Q: The target is Protein translation factor SUI1 homolog, from Halobacteria.

Target sequence: MAKDDFNSITGLPEELGIDEDLGRTEQRLRVRIEKRRYDKPVTIVEGFDTDSVDLKELASELKRKMATGGTIQDEAIELQGNHRERVGEVLREKGYAIE

Starting minibinder: SSEEEEKILYHKYYDLIYDRALELMQENGWSAENFERLTSEQLEAASKEVGLPEKVVAALREDFAEAAESWAELEAEDQ

The two are predicted to dock like this:
Amino acid sequence: MAKDDFNSITGLPEELGIDEDLGRTEQRLRVRIEKRRYDKPVTIVEGFDTDSVDLKELASELKRKMATGGTIQDEAIELQGNHRERVGEVLREKGYAIE
Amino acid sequence: SSEEEEKILYHKYYDLIYDRALELMQENGWSAENFERLTSEQLEAASKEVGLPEKVVAALREDFAEAAESWAELEAEDQ
């Protein structure tokens, strides 16, 4: 957590104080693969606290980074394809804990 | 089995068509309209030339349409 503490100490609140969302560090997300028709892999991201996370905005970012289709279903983000590793990296970079 | 063969064809052409559409959008512009057009054109061509089973074509069309809706959603959010 030294990186997050450094950012808090060194300036993020001063620069963007009202935009920082600490809820990210309290959520333990799960990233898993589900197989659909024809064993098509779908990457599922779940475990969100929807009161503190804008799922539509996050899903849009993930779709852009994975260059894939996706949707929000049952408060989880679904991405076409097997993107478990890359999605996990992006979410960790954003400060989420990944189980 | 027929089902196993359909699965193999589904994955092969899903990857080929999706990846090719992304490549062409680098040259033609990133948009939901371009994605939908490019995947539809390639699917029609593959269906005719390879003779893909109708179930496979229908599944691919459905999944590419879902992806096109996802691209359209991203475009709307860029407003």
């Amino acid at each position: 957590m030294a990186k997050d503490d450094f950012n808090s100490i060194t300036g993020l609140p001063e620069e963007l104080g009202i935009d920082e969302d600490l809820g990210r560090t309290e959520q333990r997300l799960r990233v898993r693969i589900e197989k659909r028709r024809y064993d098509k892999p779908v990457t599922i991201v779940e475990g969100f606290d929807t009161d503190s996370v804008d799922l539509k905005e996050l899903a849009s970012e993930l779709k852009r980074k994975m260059a894939t289709g996706g949707t929000i279903q049952d408060e989880a983000i679904e991405l076409q394809g097997n993107h478990r590793e890359r999605v996990g990296e992006v979410l960790r970079e954003k400060g989420y804990a990944i189980e | 089995s027929s089902e196993e063969e359909e699965k193999i064809l589904y994955h092969k052409y899903y990857d080929l068509i999706y990846d090719r559409a992304l490549e062409l959008m680098q040259e033609n512009g990133w948009s939901a309209e371009n994605f939908e057009r490019l995947t539809s054109e390639q699917l029609e061509a593959a269906s005719k030339e390879v003779g893909l089973p109708e179930k496979v074509v229908a599944a691919l069309r459905e999944d590419f349409a879902e992806a096109a809706e996802s691209w359209a959603e991203l475009e709307a959010e860029d407003q």

A: The structures and binding effects here are predictions, not measurements, and may be mistaken.

Q: What do the binder replacements E6L and Y18L do?

A: They are predicted to be damaging, so the starting design stays the parent. In it, E6 hydrogen-bonds to target Y38, and Y18 to the backbone of target A67 and G69. Leucine side chains cannot make these bonds, which may explain the loss, though the design has no reliable placement to inspect.

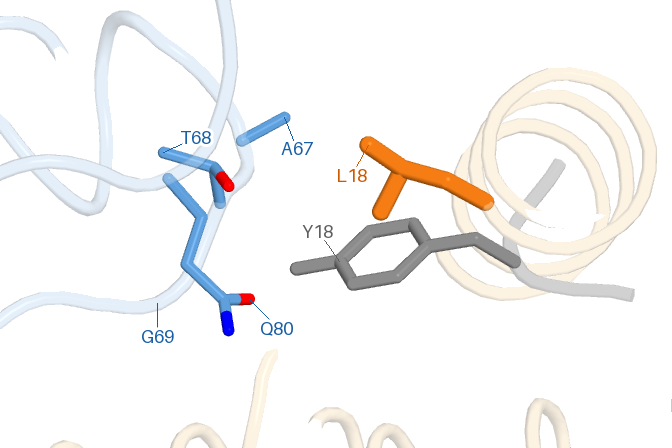
Y18L near target A67, T68 and G69, with the old side chain gray, the new one orange and target residues blue. In every panel, a dashed line is a polar contact in that particular model; a bond that most other predictions lack is treated as absent in the text.

Q: What about H11F, Y14T and E73Y?

A: This design is inferior by the score, and its position on the target is uncertain. The parent's H11 bonds to the backbone of target Y38, Y14 bonds to target Q80, and E73 forms a salt bridge with target K63. The replacements respectively remove polarity, reach and charge, any of which could matter.

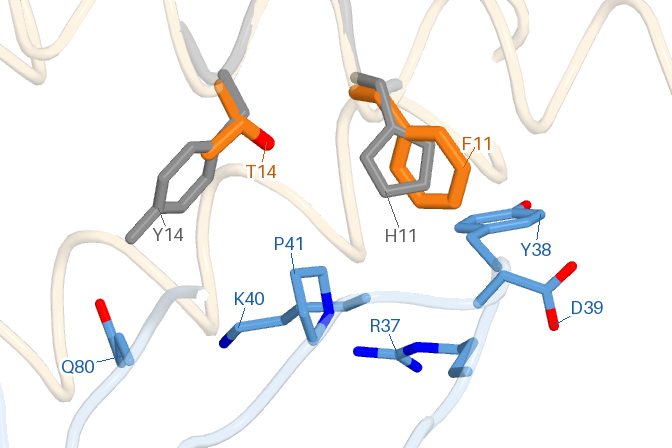
H11F and Y14T, overlaid on the parent's pose, near target Y38 and Q80.

Q: How do D63L, L74V and E77Q fare?

A: Together they are predicted to be damaging. The parent's D63 pairs with target K40, L74 rests against target S60, K63 and R64, and E77 meets target K56 and S60. Losing the K40 salt bridge is one plausible cost, but the new contacts are unresolved.

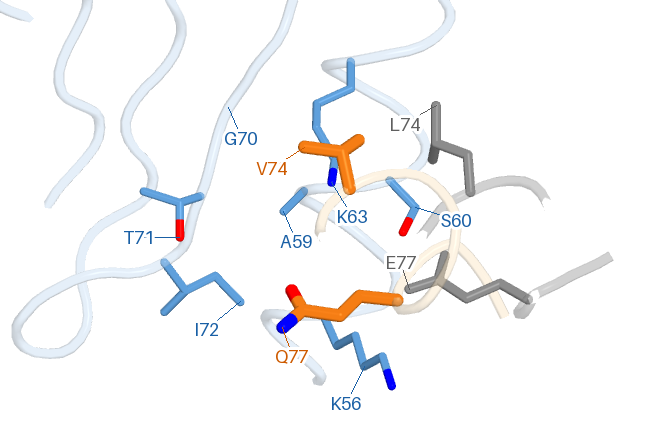
L74V and E77Q, overlaid on the parent's pose, near target K56, S60 and K63.

Q: And H11N, Y14F and Q42L?

A: The score rates this design inferior. Phenylalanine lacks the hydroxyl that Y14 offers target Q80, asparagine shortens the side chain bonding to target Y38's backbone, and Q42 has no lasting target contact to lose. Without a dependable complex, these effects cannot be separated.

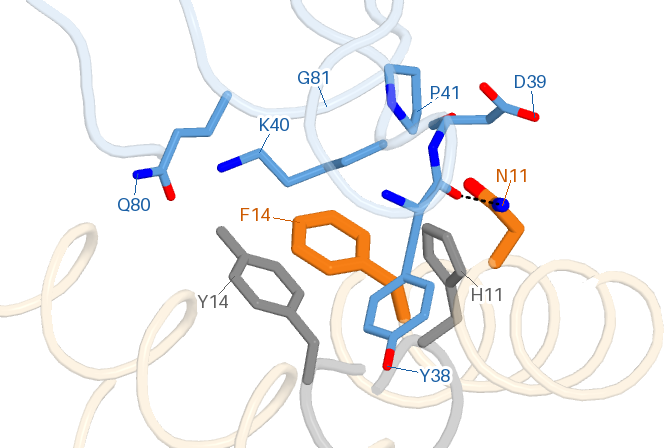
H11N and Y14F beside target Y38, D39 and Q80.

Q: What happens with S70L and L74A?

A: The pair is predicted to be damaging, with no clear binding arrangement. The parent's small S70 lies against target G69 and bonds to target K63 and the G70 backbone. Leucine may crowd that spot, while alanine at 74 would cover less of the target's helix.

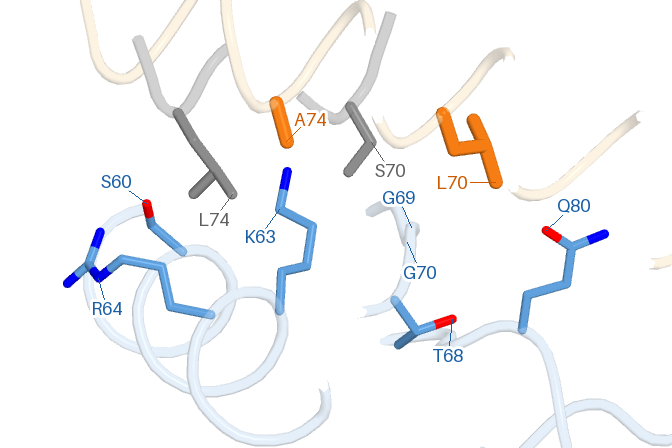
S70L and L74A beside target S60, K63, G69 and G70.

Q: How about E62D, D63H and W71V?

A: They are inferior by the score, leaving the parent unchanged. Its E62 and D63 pair with target R37 and K40, and W71 leans on target A67. Shortening one acid and removing the other probably suits this basic patch poorly, although the model settles on no trustworthy fit.

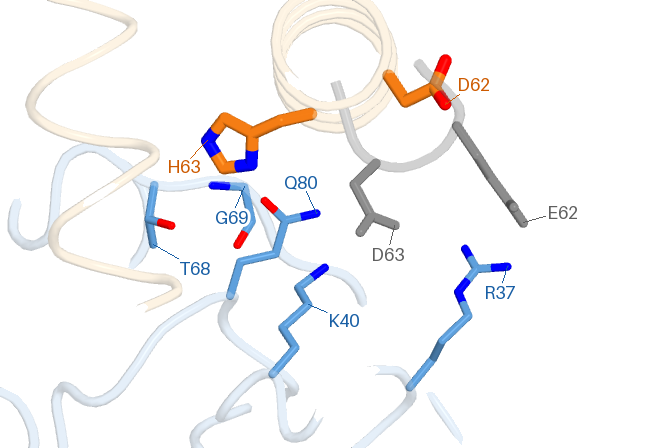
D63H and E62D, overlaid on the parent's pose, near target R37 and K40.

Q: What comes of A59E and D78E?

A: They are predicted to be advantageous, and this design becomes the parent. Where A59 only touches target Y38, E59 keeps that contact, lies along target R37 and forms salt bridges with both R37 and K40. Meanwhile E78 loses D78's bridge to target R64, and binder S70 loses its bond to target K63. The new acid in the basic patch plausibly outweighs those losses, though neither replacement appears alone.

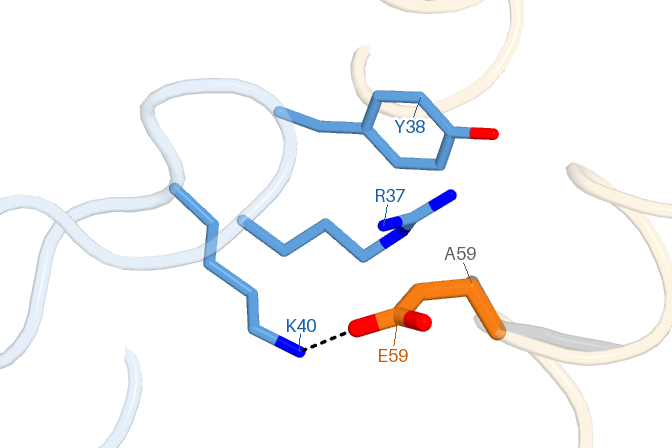
A59E near target R37, Y38 and K40, with the old binder overlaid on the new pose.

Q: From this parent, what do H11N and E59A do?

A: That design is far inferior by the score and cannot be placed reliably. H11 bonds to the backbone of target Y38 and touches target K40. Alanine at 59 gives up the bridges to target R37 and K40, a likely cost, but H11N's share is unknown.

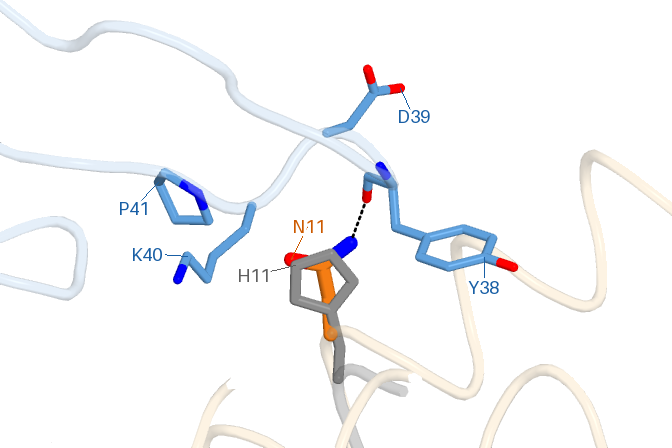
H11N beside target Y38, D39 and K40.

Q: What about L22T, E59Q, D63E and E78T?

A: These are predicted to be very damaging. In the parent, L22 only grazes target A67 and E78 has no regular partner, whereas E59 and D63 both pair with target K40. Neutralizing one acid and lengthening the other may upset that pairing, though the resulting geometry is uncertain.

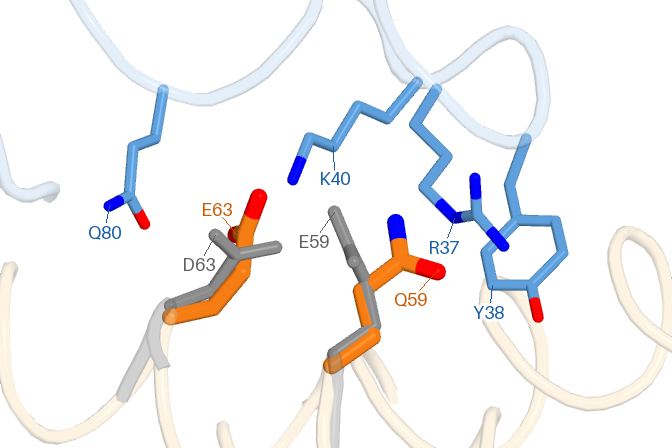
E59Q and D63E, overlaid on the parent's pose, near target R37, K40 and Q80.

Q: And K7W, Q26R, E59V and A67L?

A: By the score, the design is far inferior, and no convincing complex emerges. Tryptophan cannot reproduce K7's salt bridge to target D39, nor valine E59's bridges, so lost charge pairing is a reasonable guess. The parent's Q26 makes no stable contact, and its A67 just brushes target G69 and Q80.

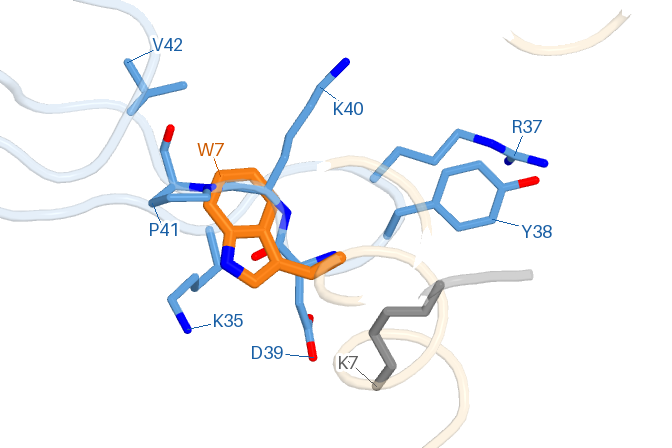
K7W, overlaid on the parent's pose, near target Y38 and D39.

Q: How do E5R, H11N, Y18Q and L74I turn out?

A: The set is predicted to be strongly damaging. It alters three of the parent's contact points: H11 at target Y38 and K40, Y18 at target A67, and L74 at target S60 and K63. E5 has no consistent partner. With the new placement unresolved, the contacts do not identify a cause.

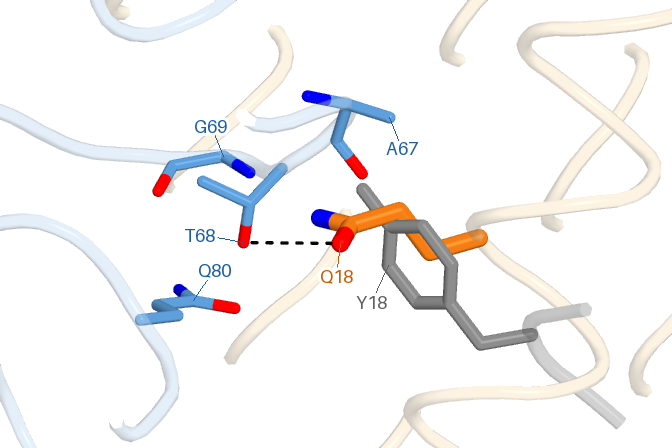
Y18Q beside target A67, T68 and G69.

Q: What follows from L22M and V56M?

A: The result is far inferior by the score, with no dependable pose. The parent's L22 and V56 only skim target A67 and Y38, respectively, and such light contacts do not explain so large a drop.

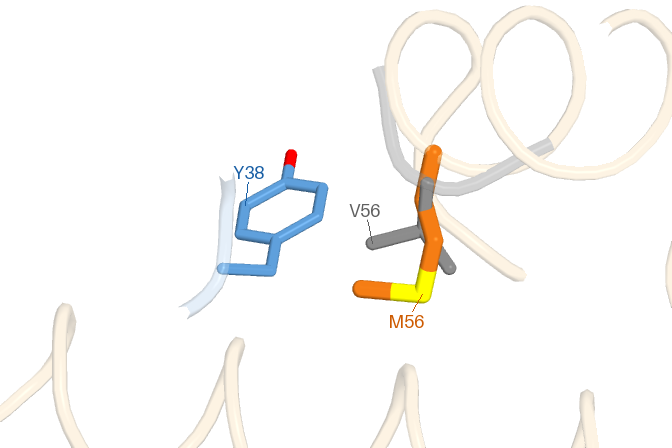
V56M, overlaid on the parent's pose, near target Y38.

Q: What about E6Y, K55F, E59D and S70T?

A: They are predicted to be highly damaging, and the fit becomes uncertain. The parent's E6 bonds to target Y38, with K55 lightly alongside. Aspartate at 59 keeps the charge but may not reach both target R37 and K40. Threonine adds a methyl where S70 meets target K63 and the G70 backbone, possibly crowding it.

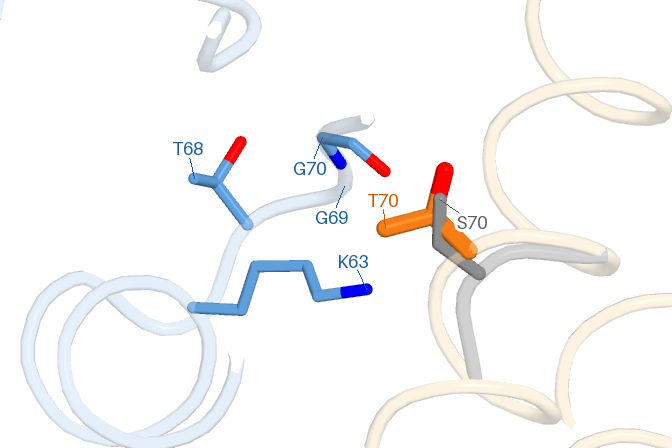
S70T, overlaid on the parent's pose, near target K63, G69 and G70.

Q: And E59D, E66Q, L74A and E78D?

A: Far inferior by the score, this design also lacks a credible placement. The parent's E66 hardly meets target Q80, and E78 has no firm contact. Suspicion therefore falls on the shorter acid at 59 and alanine's reduced cover of target S60 and K63, without isolating either.

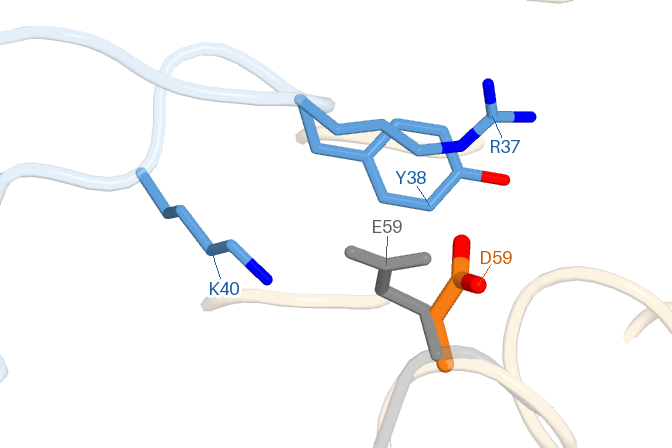
E59D, overlaid on the parent's pose, near target R37, Y38 and K40.

Q: How do Y18K, K55E, E59A and L74I compare?

A: They are inferior by the score, so the parent stands. K18 exchanges contact with target A67 for a hydrogen bond to target H83, E55 grazes target Y38, and I74 adds target R64 to its S60 and K63 contacts. A59 still touches target Y38 but loses both salt bridges, which the gains apparently do not repay.

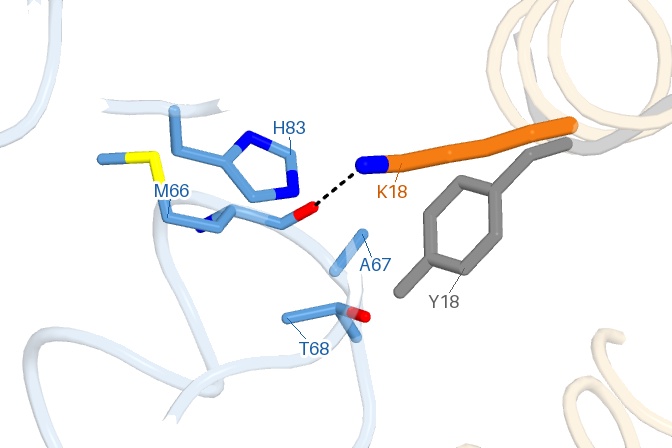
Y18K near target A67 and H83, with the old binder overlaid on the new pose.

Q: What do H11N, Y18E and Q26E give?

A: The combination is predicted to be severely damaging. Glutamate puts a charge where Y18's ring covers nonpolar target A67, which may be unfavorable. However, H11 at target Y38 and the noncontacting Q26 change too, and no reliable structure distinguishes their effects.

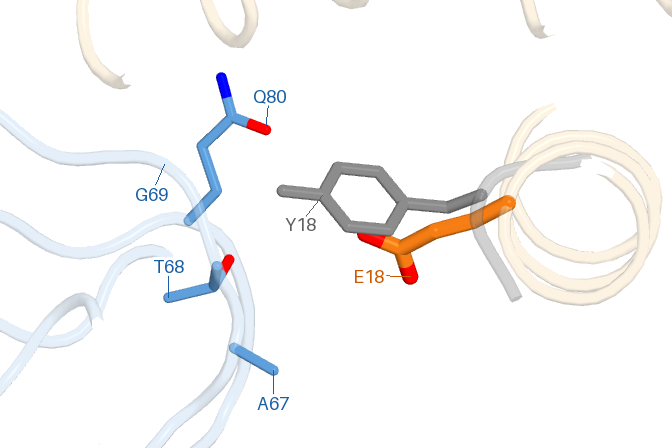
Y18E, overlaid on the parent's pose, near target A67, T68 and G69.

Q: What about L22R, W71L and L74V?

A: This design is far superior by the score and becomes the parent. Whereas L22 scarcely reaches target A67, R22 bonds to the backbone of target K65, despite nearing the like-charged target R86. W71 touches only target A67, but L71 nestles against target K63, A67 and T68. V74 keeps target S60 and K63 and adds R64.

Elsewhere, H11 gains a bond to target D39's backbone, and Y18 bonds to target M66's backbone and touches target H83. E6 loses target Y38, and E73 its bridge to target K63. Smaller nonpolar side chains may let the binder's third helix seat better, but the three replacements share the credit.

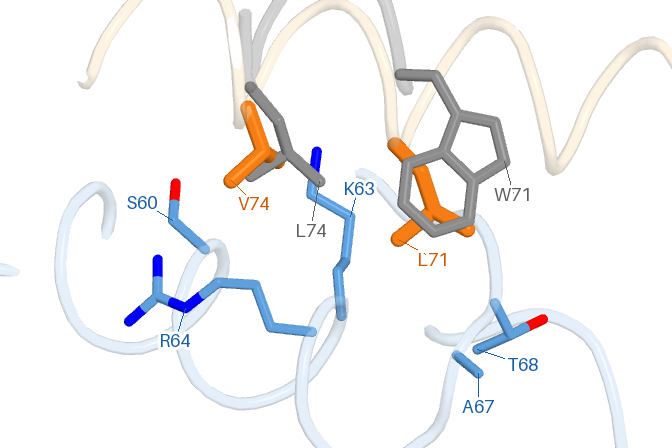
L74V and W71L beside target S60, K63, R64, A67 and T68.

Q: From there, what do H11N, Y18H, K55P and S70D do?

A: They are predicted to be advantageous, and all are kept. N11 preserves the bonds to the backbone of target Y38 and D39, so its presence in earlier inferior designs does not rule it out. H18 bonds to the target backbone at A67 instead of M66, and P55 newly brushes target Y38. D70 retains the contacts with target G69 and G70 but lacks the bond this parent's S70 makes to target K63.

Elsewhere, E6 regains its bond to target Y38 and Y14 settles against target Q80. Against that, K7 loses its bridge to target D39, E4 nears that same acid, and W30 and D63 lose packing against target A67 and K40, respectively. These mixed changes do not clearly explain the gain.

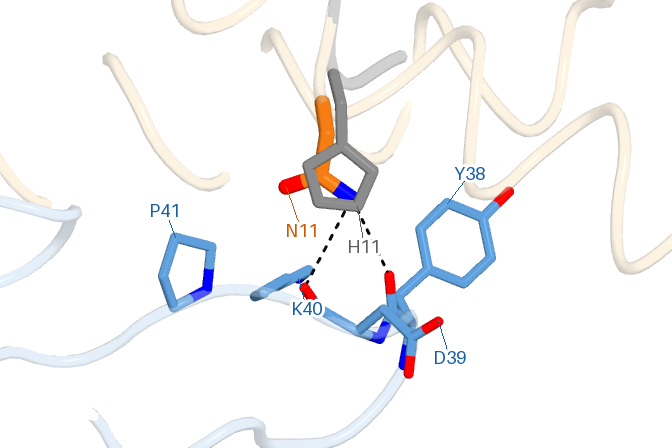
H11N beside target Y38, D39, K40 and P41.

Q: Which design is best overall?

A: The one just described, far superior to the start by the score and with a confidently predicted interface. It carries H11N, Y18H, L22R, K55P, A59E, S70D, W71L, L74V and D78E.

Final sequence: SSEEEEKILYNKYYDLIHDRARELMQENGWSAENFERLTSEQLEAASKEVGLPEPVVAELREDFAEAAEDLAEVEAEEQ

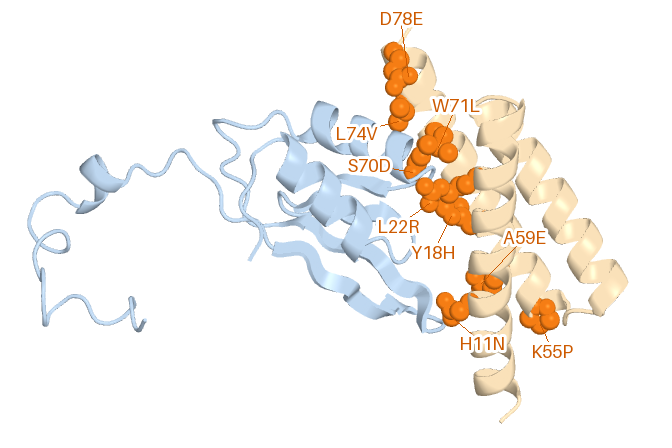
The whole final complex, with the target pale blue, the binder pale orange and side chains that differ from the start as orange spheres.

Q: What does this target want from a binder?

A: The predictions favor acids facing target R37 and K40, specifically glutamate at binder position 59 and aspartate at 63. Nearby, binder K7 and Y10 lie against target Y38, while histidine or asparagine at 11 bonds to the target backbone.

Along target S60 to T68, they favor moderately sized nonpolar side chains, leucine at binder position 71 and valine at 74, together with arginine at 22. Exposed target backbone suits a hydrogen-bonding ring at binder position 18 and a small polar residue at 70. In the final model, binder E77 and E78 also pair with target K56 and R64.

The predictions disfavor designs that remove or resize the acids at binder positions 59 and 63, shrink 74 to alanine, or lose the ring at 18. Because every design changes several positions at once, each of these preferences remains an inference.